# Minibinder swaps against a ParB-like nuclease family protein

The starting design was a 63-residue helical minibinder that lay with its first two helices against a bacterial ParB-like nuclease family protein. All structures and binding outcomes here were computed, and none was measured in a laboratory.

Target sequence: MRVLGASSEDEMVACFLRGELASRRFGPKLRSHLAVGEERLLARPDLADEGANRARRALLAATRGYGENRDLFENFPTGVTWIRALLSNEEASGVRYIDYSYWIELSGGSRRPTDAAKRIRAGLRAFEVPNEPFLEAADARSGFPPLILVGERRDELVCLEGNLRLTAYALAGFPADIECLVGTAPAMRRWAR

Starting design: MVSKREFDFLTDLFYSYLVSKKEKGNTEVLKEPSFQRWLARLEVMYIRLYGKDPSPFIKELLS

This is the structural model for those sequences.
Amino acid sequence: MRVLGASSEDEMVACFLRGELASRRFGPKLRSHLAVGEERLLARPDLADEGANRARRALLAATRGYGENRDLFENFPTGVTWIRALLSNEEASGVRYIDYSYWIELSGGSRRPTDAAKRIRAGLRAFEVPNEPFLEAADARSGFPPLILVGERRDELVCLEGNLRLTAYALAGFPADIECLVGTAPAMRRWAR
Amino acid sequence: MVSKREFDFLTDLFYSYLVSKKEKGNTEVLKEPSFQRWLARLEVMYIRLYGKDPSPFIKELLS
């Protein structure tokens, strides 16, 4: 991977919230927590503004349990080292889905996005879930936020946020460079298995 | 066995599909047998995870 620079947990939180804003279910709920004029917290985040950083952490705490040891972030490691990076198409194809039964079944056991894409194109489903959203995202793909990737090491990454985007990339063909945030910690092995 | 966080993901996927179909003018998606089977699976998962009547959850999900 090509490292673009050091990142932070606050950049990860901002990036996560941008991805959630696009969710048809969570986006409206997230907007309901924003005061008038607070949309800029998410659209063009100023990471040097500590007040804004606290506000974003509070939003992710309220919506996904971040920093409160519950929900998605239950037992999420402390001391995570974050970087901004570009993945090659080969590296991105090696990222594994989060360890959910849905993603395991969709990929035929591998948790690899390229295997999931082959199965989607063959008309195979996981959990009776229609695949049209993936195909639509692959057709309309533009300006995706960075993927959020985590692992014990940089060569064994699991997708924390952006599994649908990762699948859309696999269906449409991986671009040459894929923007991501990469978080590593020894304890991530247990959380990101 | 599906965890609570995976259940939240599956629920989001269901809702996103429903909204996408409604946005395209498909008001009959709820009557499709495959969609009803998917909804029934979410109900079973909810009961297994929370031990409660799923009706309020389903009402909110479909609203």

Helix 1 supplied most of the interface. The binder's R5, E6, F9, L10 and L13 gathered around target Y100 to W103, while T11, D12, Y15, V19 and E23 faced target R24 to F26. From helix 2, the binder's R37, W38, R41 and M45 met the target's F127 to P130 loop.

Each mutant was made from, and compared with, the best design up to that point, called the working design. Swapped residues always belong to the binder.

## S16->D

For S16->D, the predicted binding verdict was favorable. In helix 1, serine had only grazed target R24, whereas aspartate rested against it and formed a salt bridge. Placing a negative charge beside the positive arginine probably accounted for the gain. This mutant became the working design.

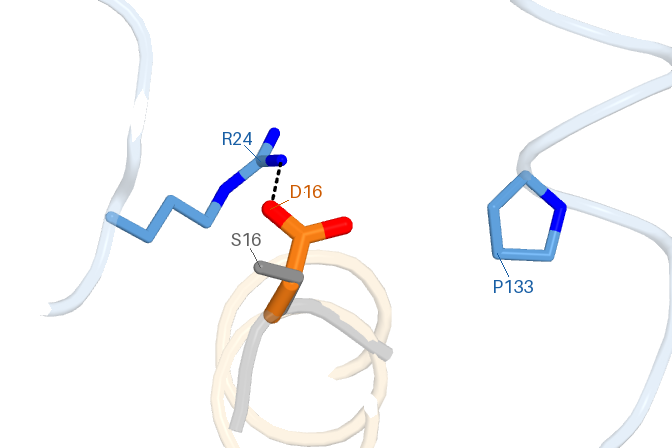
S16->D beside target R24 and P133, with the old side chain in gray, the new one in orange and target residues in blue. Throughout, dashed lines are the polar contacts of just the one model drawn; a bond that most other predictions lack is treated as absent in the text.

## L13->V, Y15->W and W38->M

The short version for L13->V, Y15->W and W38->M: far worse predicted binding. The mutant could not be placed reliably on the target, so its new contacts were unknown. Previously, L13 had touched target Y102 and L164, Y15 had lain against target R24 and R25, and W38 had covered target V129 and P130. Shrinking two hydrophobic side chains may have left gaps, but no single swap could be blamed. All three were dropped.

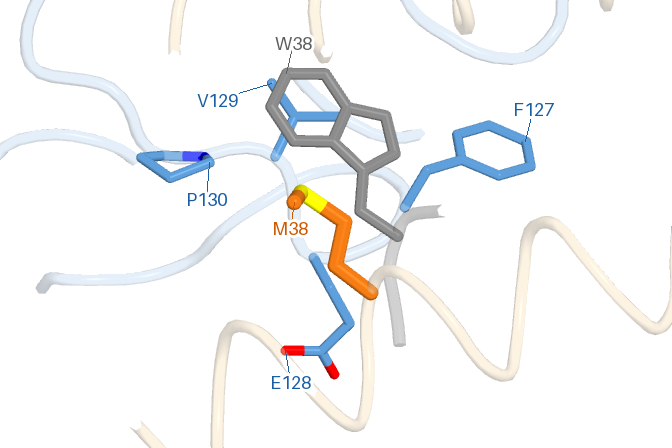
W38->M, with target F127, E128, V129 and P130.

## D8->N, Y17->Q and R37->S

Together, D8->N, Y17->Q and R37->S made the design bind worse in the prediction. N8 gained a hydrogen bond to target D71, where D8 had merely brushed target R25. However, Q17 kept only target P133 of the two prolines that tyrosine had touched, losing P130, and the short S37 gave up arginine's salt bridge with target E128. These losses plausibly outweighed the new bond, and the working design stood.

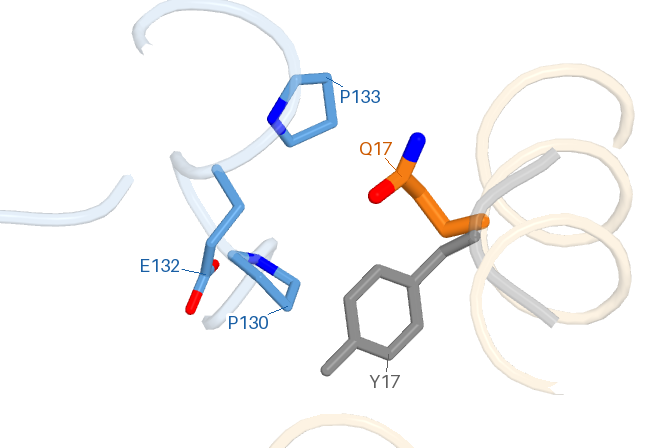
Y17->Q near target P130, E132 and P133.

## W38->F

The modelled effect of W38->F was weaker binding. Tryptophan in helix 2 had spanned target V129 and P130, while phenylalanine reached only V129. Elsewhere, the binder's R5 traded target D71 for W191. The smaller ring seemed to cover this nonpolar stretch of loop less well, and tryptophan stayed.

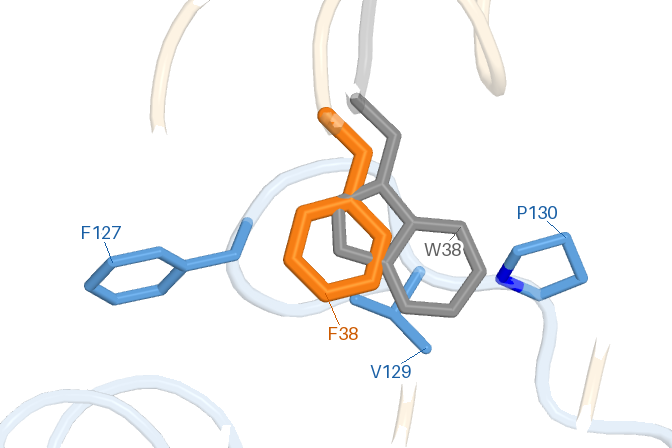
W38->F beside target F127, V129 and P130.

## K4->P, Y15->H and M45->I

For K4->P, Y15->H and M45->I, the computed verdict was favorable. Position 4, at the start of helix 1, had no lasting target contact before or after. H15 only skimmed target R24, where tyrosine had leaned on both R24 and R25. I45 kept methionine's contact with target F127, which the binder's V2 now also reached, while D16 lost its salt bridge.

Proline can suit a helix's first turn and may have helped position V2, but the contacts gave no clear explanation. All three swaps entered the working design.

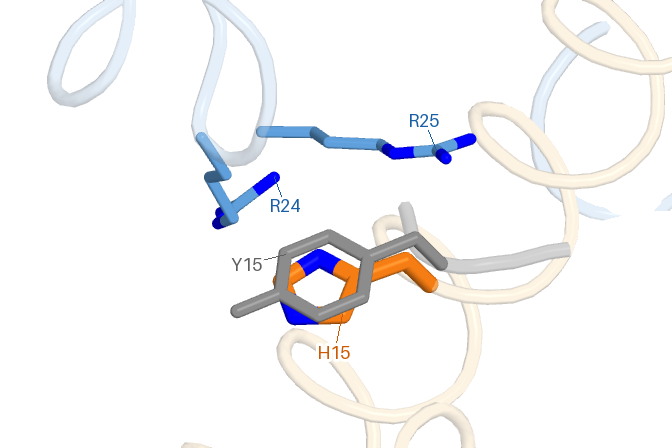
Y15->H next to target R24 and R25.

## R5->H and I45->W

In short, R5->H with I45->W left predicted binding about the same. H5 sat against target D71, L72 and Y100 as arginine had, but hydrogen-bonded to Y100 instead of the L72 backbone. W45 still met target F127, although the binder's V2 and L10 lost it and W38 lost target E128. Meanwhile, the binder's D8, F9 and H15 picked up target F26, L164 and R25, respectively. Gains and losses appeared to cancel, and neither swap was kept.

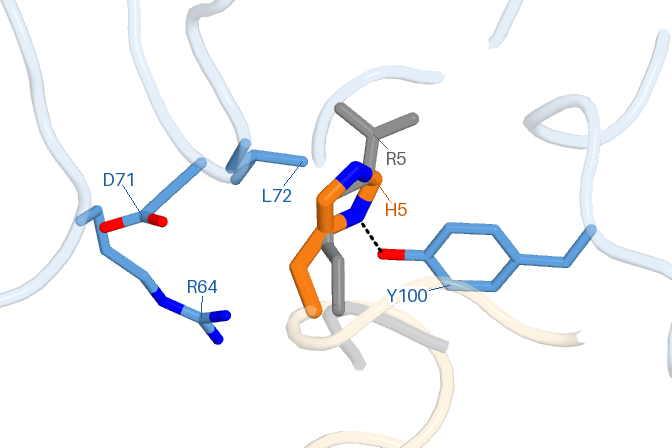
R5->H among target R64, D71, L72 and Y100.

## D12->E and I45->F

With D12->E and I45->F, the design was predicted to bind worse. The longer E12 still lay against target R25 and F26, and F45 still touched target F127. The binder's V2 lost F127, but that had also happened in the neutral mutant carrying W45, so the contacts did not explain the decline. Both swaps were discarded.

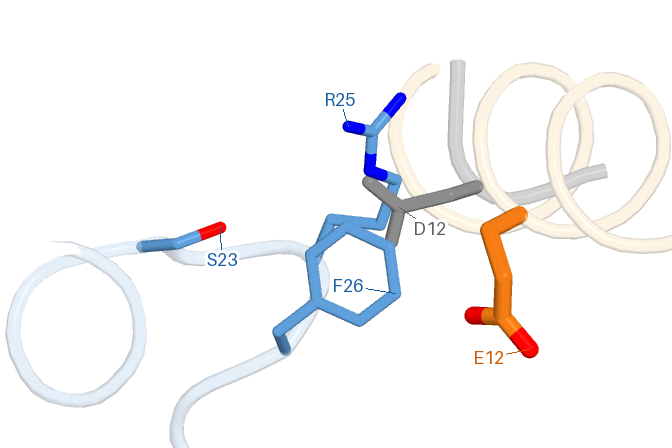
D12->E with target S23, R25 and F26.

## W38->F

The expected effect of W38->F on the updated working design was much weaker binding. Phenylalanine retained target E128 and V129 but again lost P130. The binder's H15 gained target R25, while R5 came close to target R193, a potentially repulsive pairing of positive charges. Reduced coverage of the loop was again a plausible cause, and W38 remained.

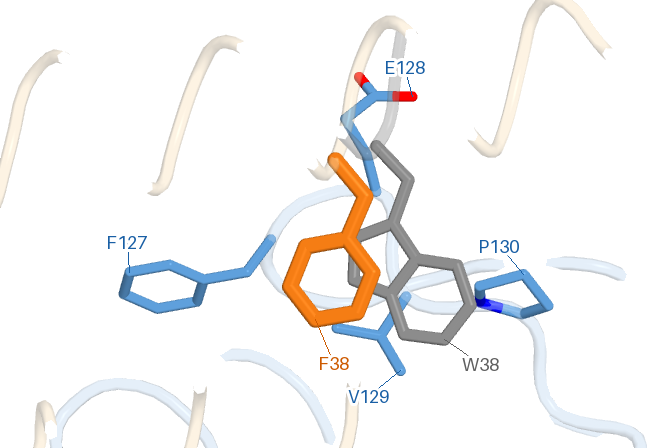
W38->F against target F127, E128, V129 and P130.

## L10->I, E23->L and R37->G

For L10->I, E23->L and R37->G, the predicted verdict was strongly unfavorable. No dependable bound arrangement emerged. In the working design, L10 sat against target Y102 and F127, E23 lightly touched target R24, and R37 formed a salt bridge with target E128. Isoleucine branches nearer the backbone than leucine, E23->L removed a charge near an arginine, and glycine both precludes a salt bridge and tends to loosen helices. Any of these could have contributed, and none was carried forward.

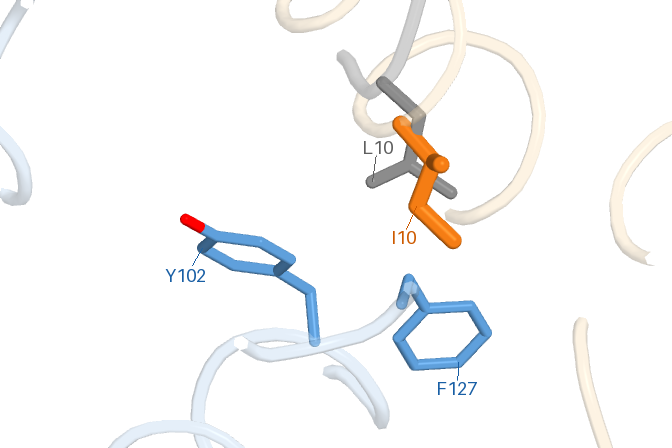
L10->I beside target Y102 and F127.

## Y17->W and V19->W

The short version for Y17->W and V19->W: worse predicted binding. W17 touched the same target prolines as tyrosine, P130 and P133, and W19 made fuller contact with target R24 than valine had. The binder's F9 gained target L164 and D16 recovered its salt bridge, but R37 approached the like-charged target R125. That repulsion or the added bulk may have hurt, though the contacts mostly looked helpful and left the result unexplained. The working design was unchanged.

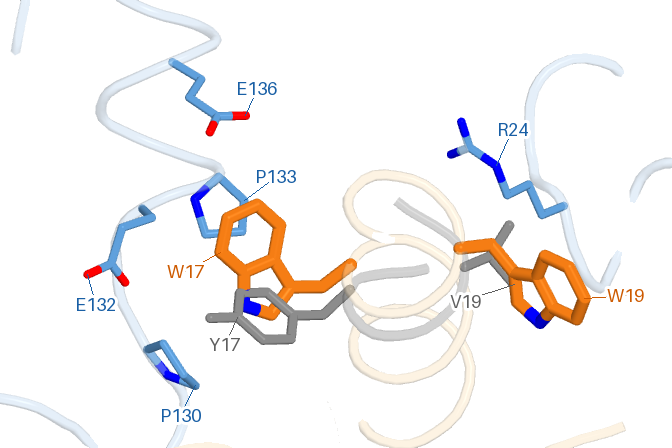
Y17->W and V19->W, with target R24, P130, E132, P133 and E136.

## F57->H

F57->H made essentially no difference to computed binding. This helix 3 position had no persistent target contact with either ring, which probably explained the tolerance. Elsewhere, the binder's M1 gained a backbone hydrogen bond to target S101, H15 reached target R25, and R37 neared the positive target R125. The swap was not adopted.

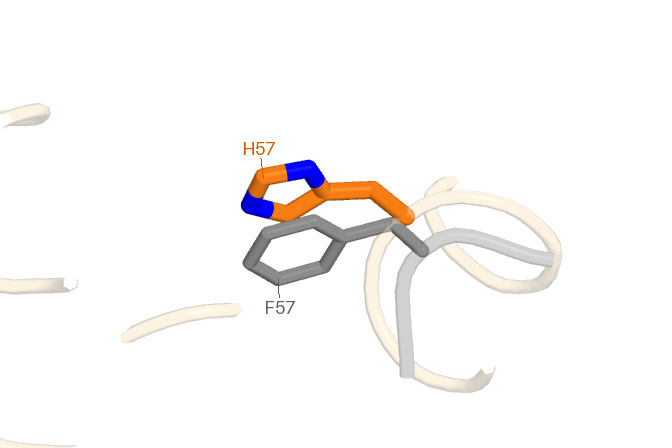
F57->H, with no target residue close enough to be drawn.

## K21->N and W38->R

The predicted effect of K21->N with W38->R was far weaker binding. Neither residue at position 21 held a consistent target contact in this comparison. R38 reached target E128 and V129 but not P130. The binder's V2 and I45 also lost target F127, and L13 lost target L164. A flexible, charged side chain probably filled tryptophan's nonpolar site poorly, although it was not tested alone. Both swaps were dropped.

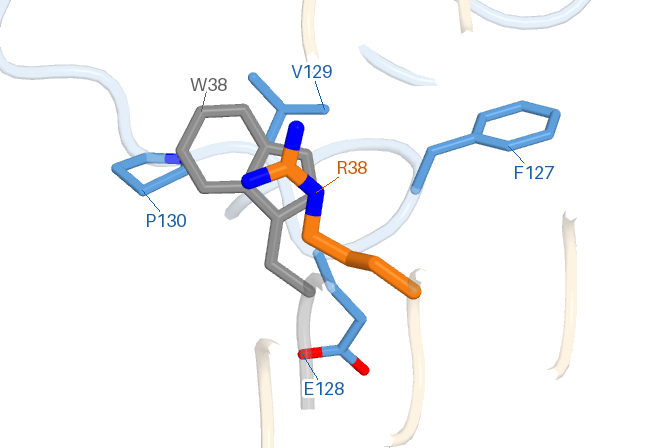
W38->R near target F127, E128, V129 and P130.

## T11->S and V19->I

For T11->S and V19->I, the modelled verdict was favorable. S11 gave up threonine's hydrogen bond to target R25, while I19 settled against target R24, which valine had scarcely reached. The binder's D16 regained its salt bridge with R24, and M1 made a backbone hydrogen bond to target S101.

Isoleucine's extra carbon may have fitted the arginine's nonpolar stem. However, W19 had also reached R24 in a mutant that fared worse, so that contact did not guarantee a gain. Both swaps joined the working design, with neither credited alone.

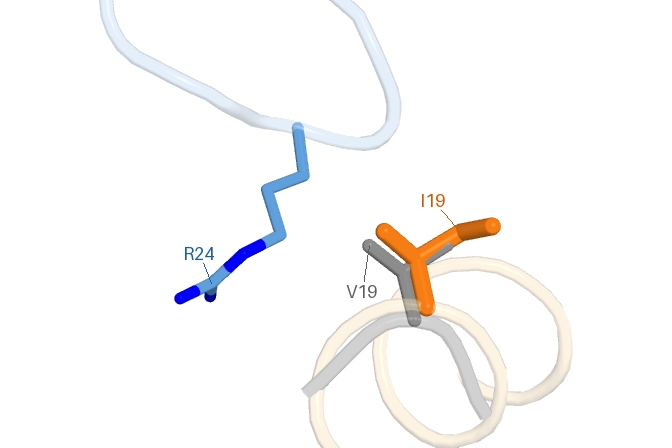
V19->I beside target R24.

## E6->Y and R37->Y

In brief, E6->Y with R37->Y gave far worse predicted binding. The mutant's position on the target was too uncertain to read contacts from. E6 had nestled against target Y100 and S101 and hydrogen-bonded to the backbone of S101 and Y102, while R37 had paired with target E128. Bulky, uncharged tyrosines were unlikely to reproduce either polar interaction, and both swaps were rejected.

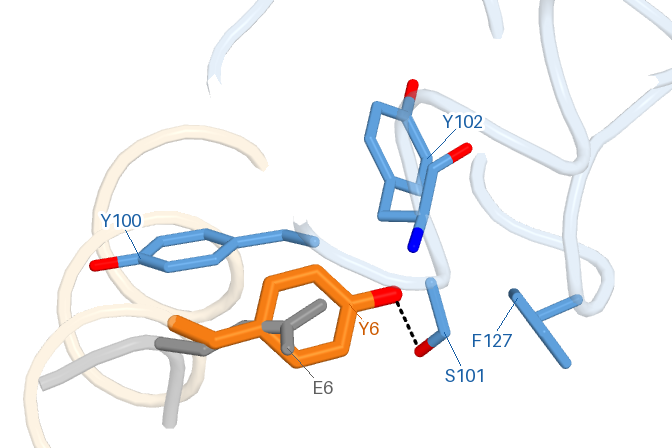
E6->Y with target Y100, S101, Y102 and F127.

## W38->F and F57->H

W38->F and F57->H made the design bind much worse in the prediction. H57 stayed clear of the target, and F38 kept tryptophan's partners, target E128, V129 and P130. The binder's D12 gained a salt bridge with target R25, but M1 lost its bond to target S101 and L13 lost target L164. Since F57->H alone had been neutral earlier, W38->F was the likelier cause, and losing P130 could not be the whole explanation for its effects. Neither swap was kept.

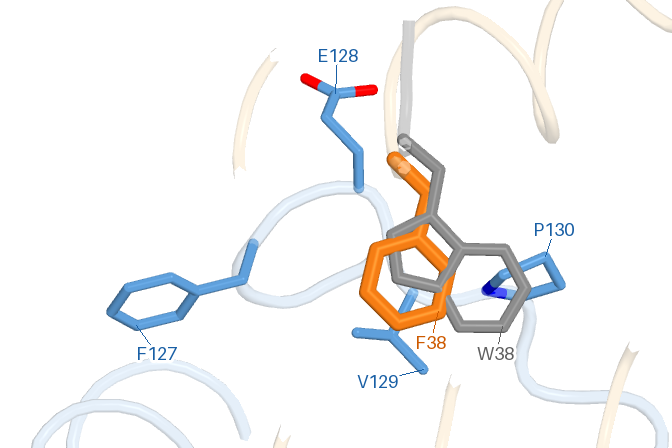
W38->F alongside target F127, E128, V129 and P130.

## W38->F, L39->Q and R41->K

With W38->F, L39->Q and R41->K, binding was predicted to be neither appreciably stronger nor weaker. F38 retained target E128, V129 and P130, and position 39 stayed out of the interface. K41 kept arginine's contact with target F127 and added E128. The binder's R37 neared target R125, and K21 lost a salt bridge with target E132 seen in this working design. The neighboring helix 2 swaps may have offset the smaller ring, but their separate roles were unresolved. The working design stood.

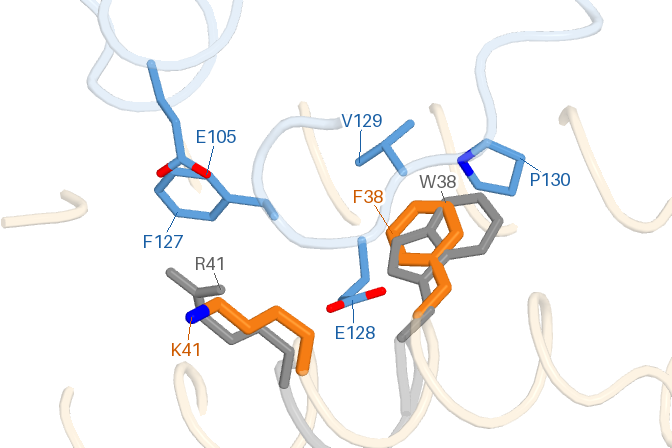
W38->F and R41->K, with target E105, F127, E128, V129 and P130.

## The resulting design

The best design overall carried K4->P, T11->S, Y15->H, S16->D, V19->I and M45->I. Its predicted binding was far better than the starting design's, and its interface was modelled with confidence.

Final design: MVSPREFDFLSDLFHDYLISKKEKGNTEVLKEPSFQRWLARLEVIYIRLYGKDPSPFIKELLS

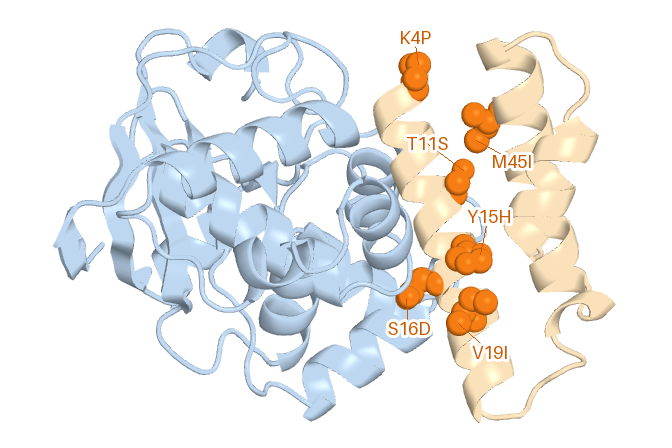
The whole final complex, with the target in pale blue, the binder in pale orange and side chains that differ from the start as orange spheres.

## What this target wants from a binder

The predictions favored a hydrophobic center, with binder F9, L10 and L13 around target Y102, Y17 on target P130 and P133, and I45 on target F127. The best-supported preference was tryptophan at binder position 38, over target V129 and P130. No mutant replacing it improved, and phenylalanine broke even only alongside L39->Q and R41->K.

Around that center, they favored complementary polar groups: binder E6 bonded to the target backbone at S101 and Y102, R37 paired with target E128, and D16 with target R24. Binder I19 offered R24 a medium-sized nonpolar neighbor. Of these, only D16 was tested alone.

The predictions argued against shrinking or charging position 38, removing the charges at 6 and 37, or putting tryptophans at 17 and 19 together, though much of that evidence came from combined swaps. Binder positions 4, 11, 15 and 57 appeared more forgiving, and extra contacts alone did not ensure better predicted binding.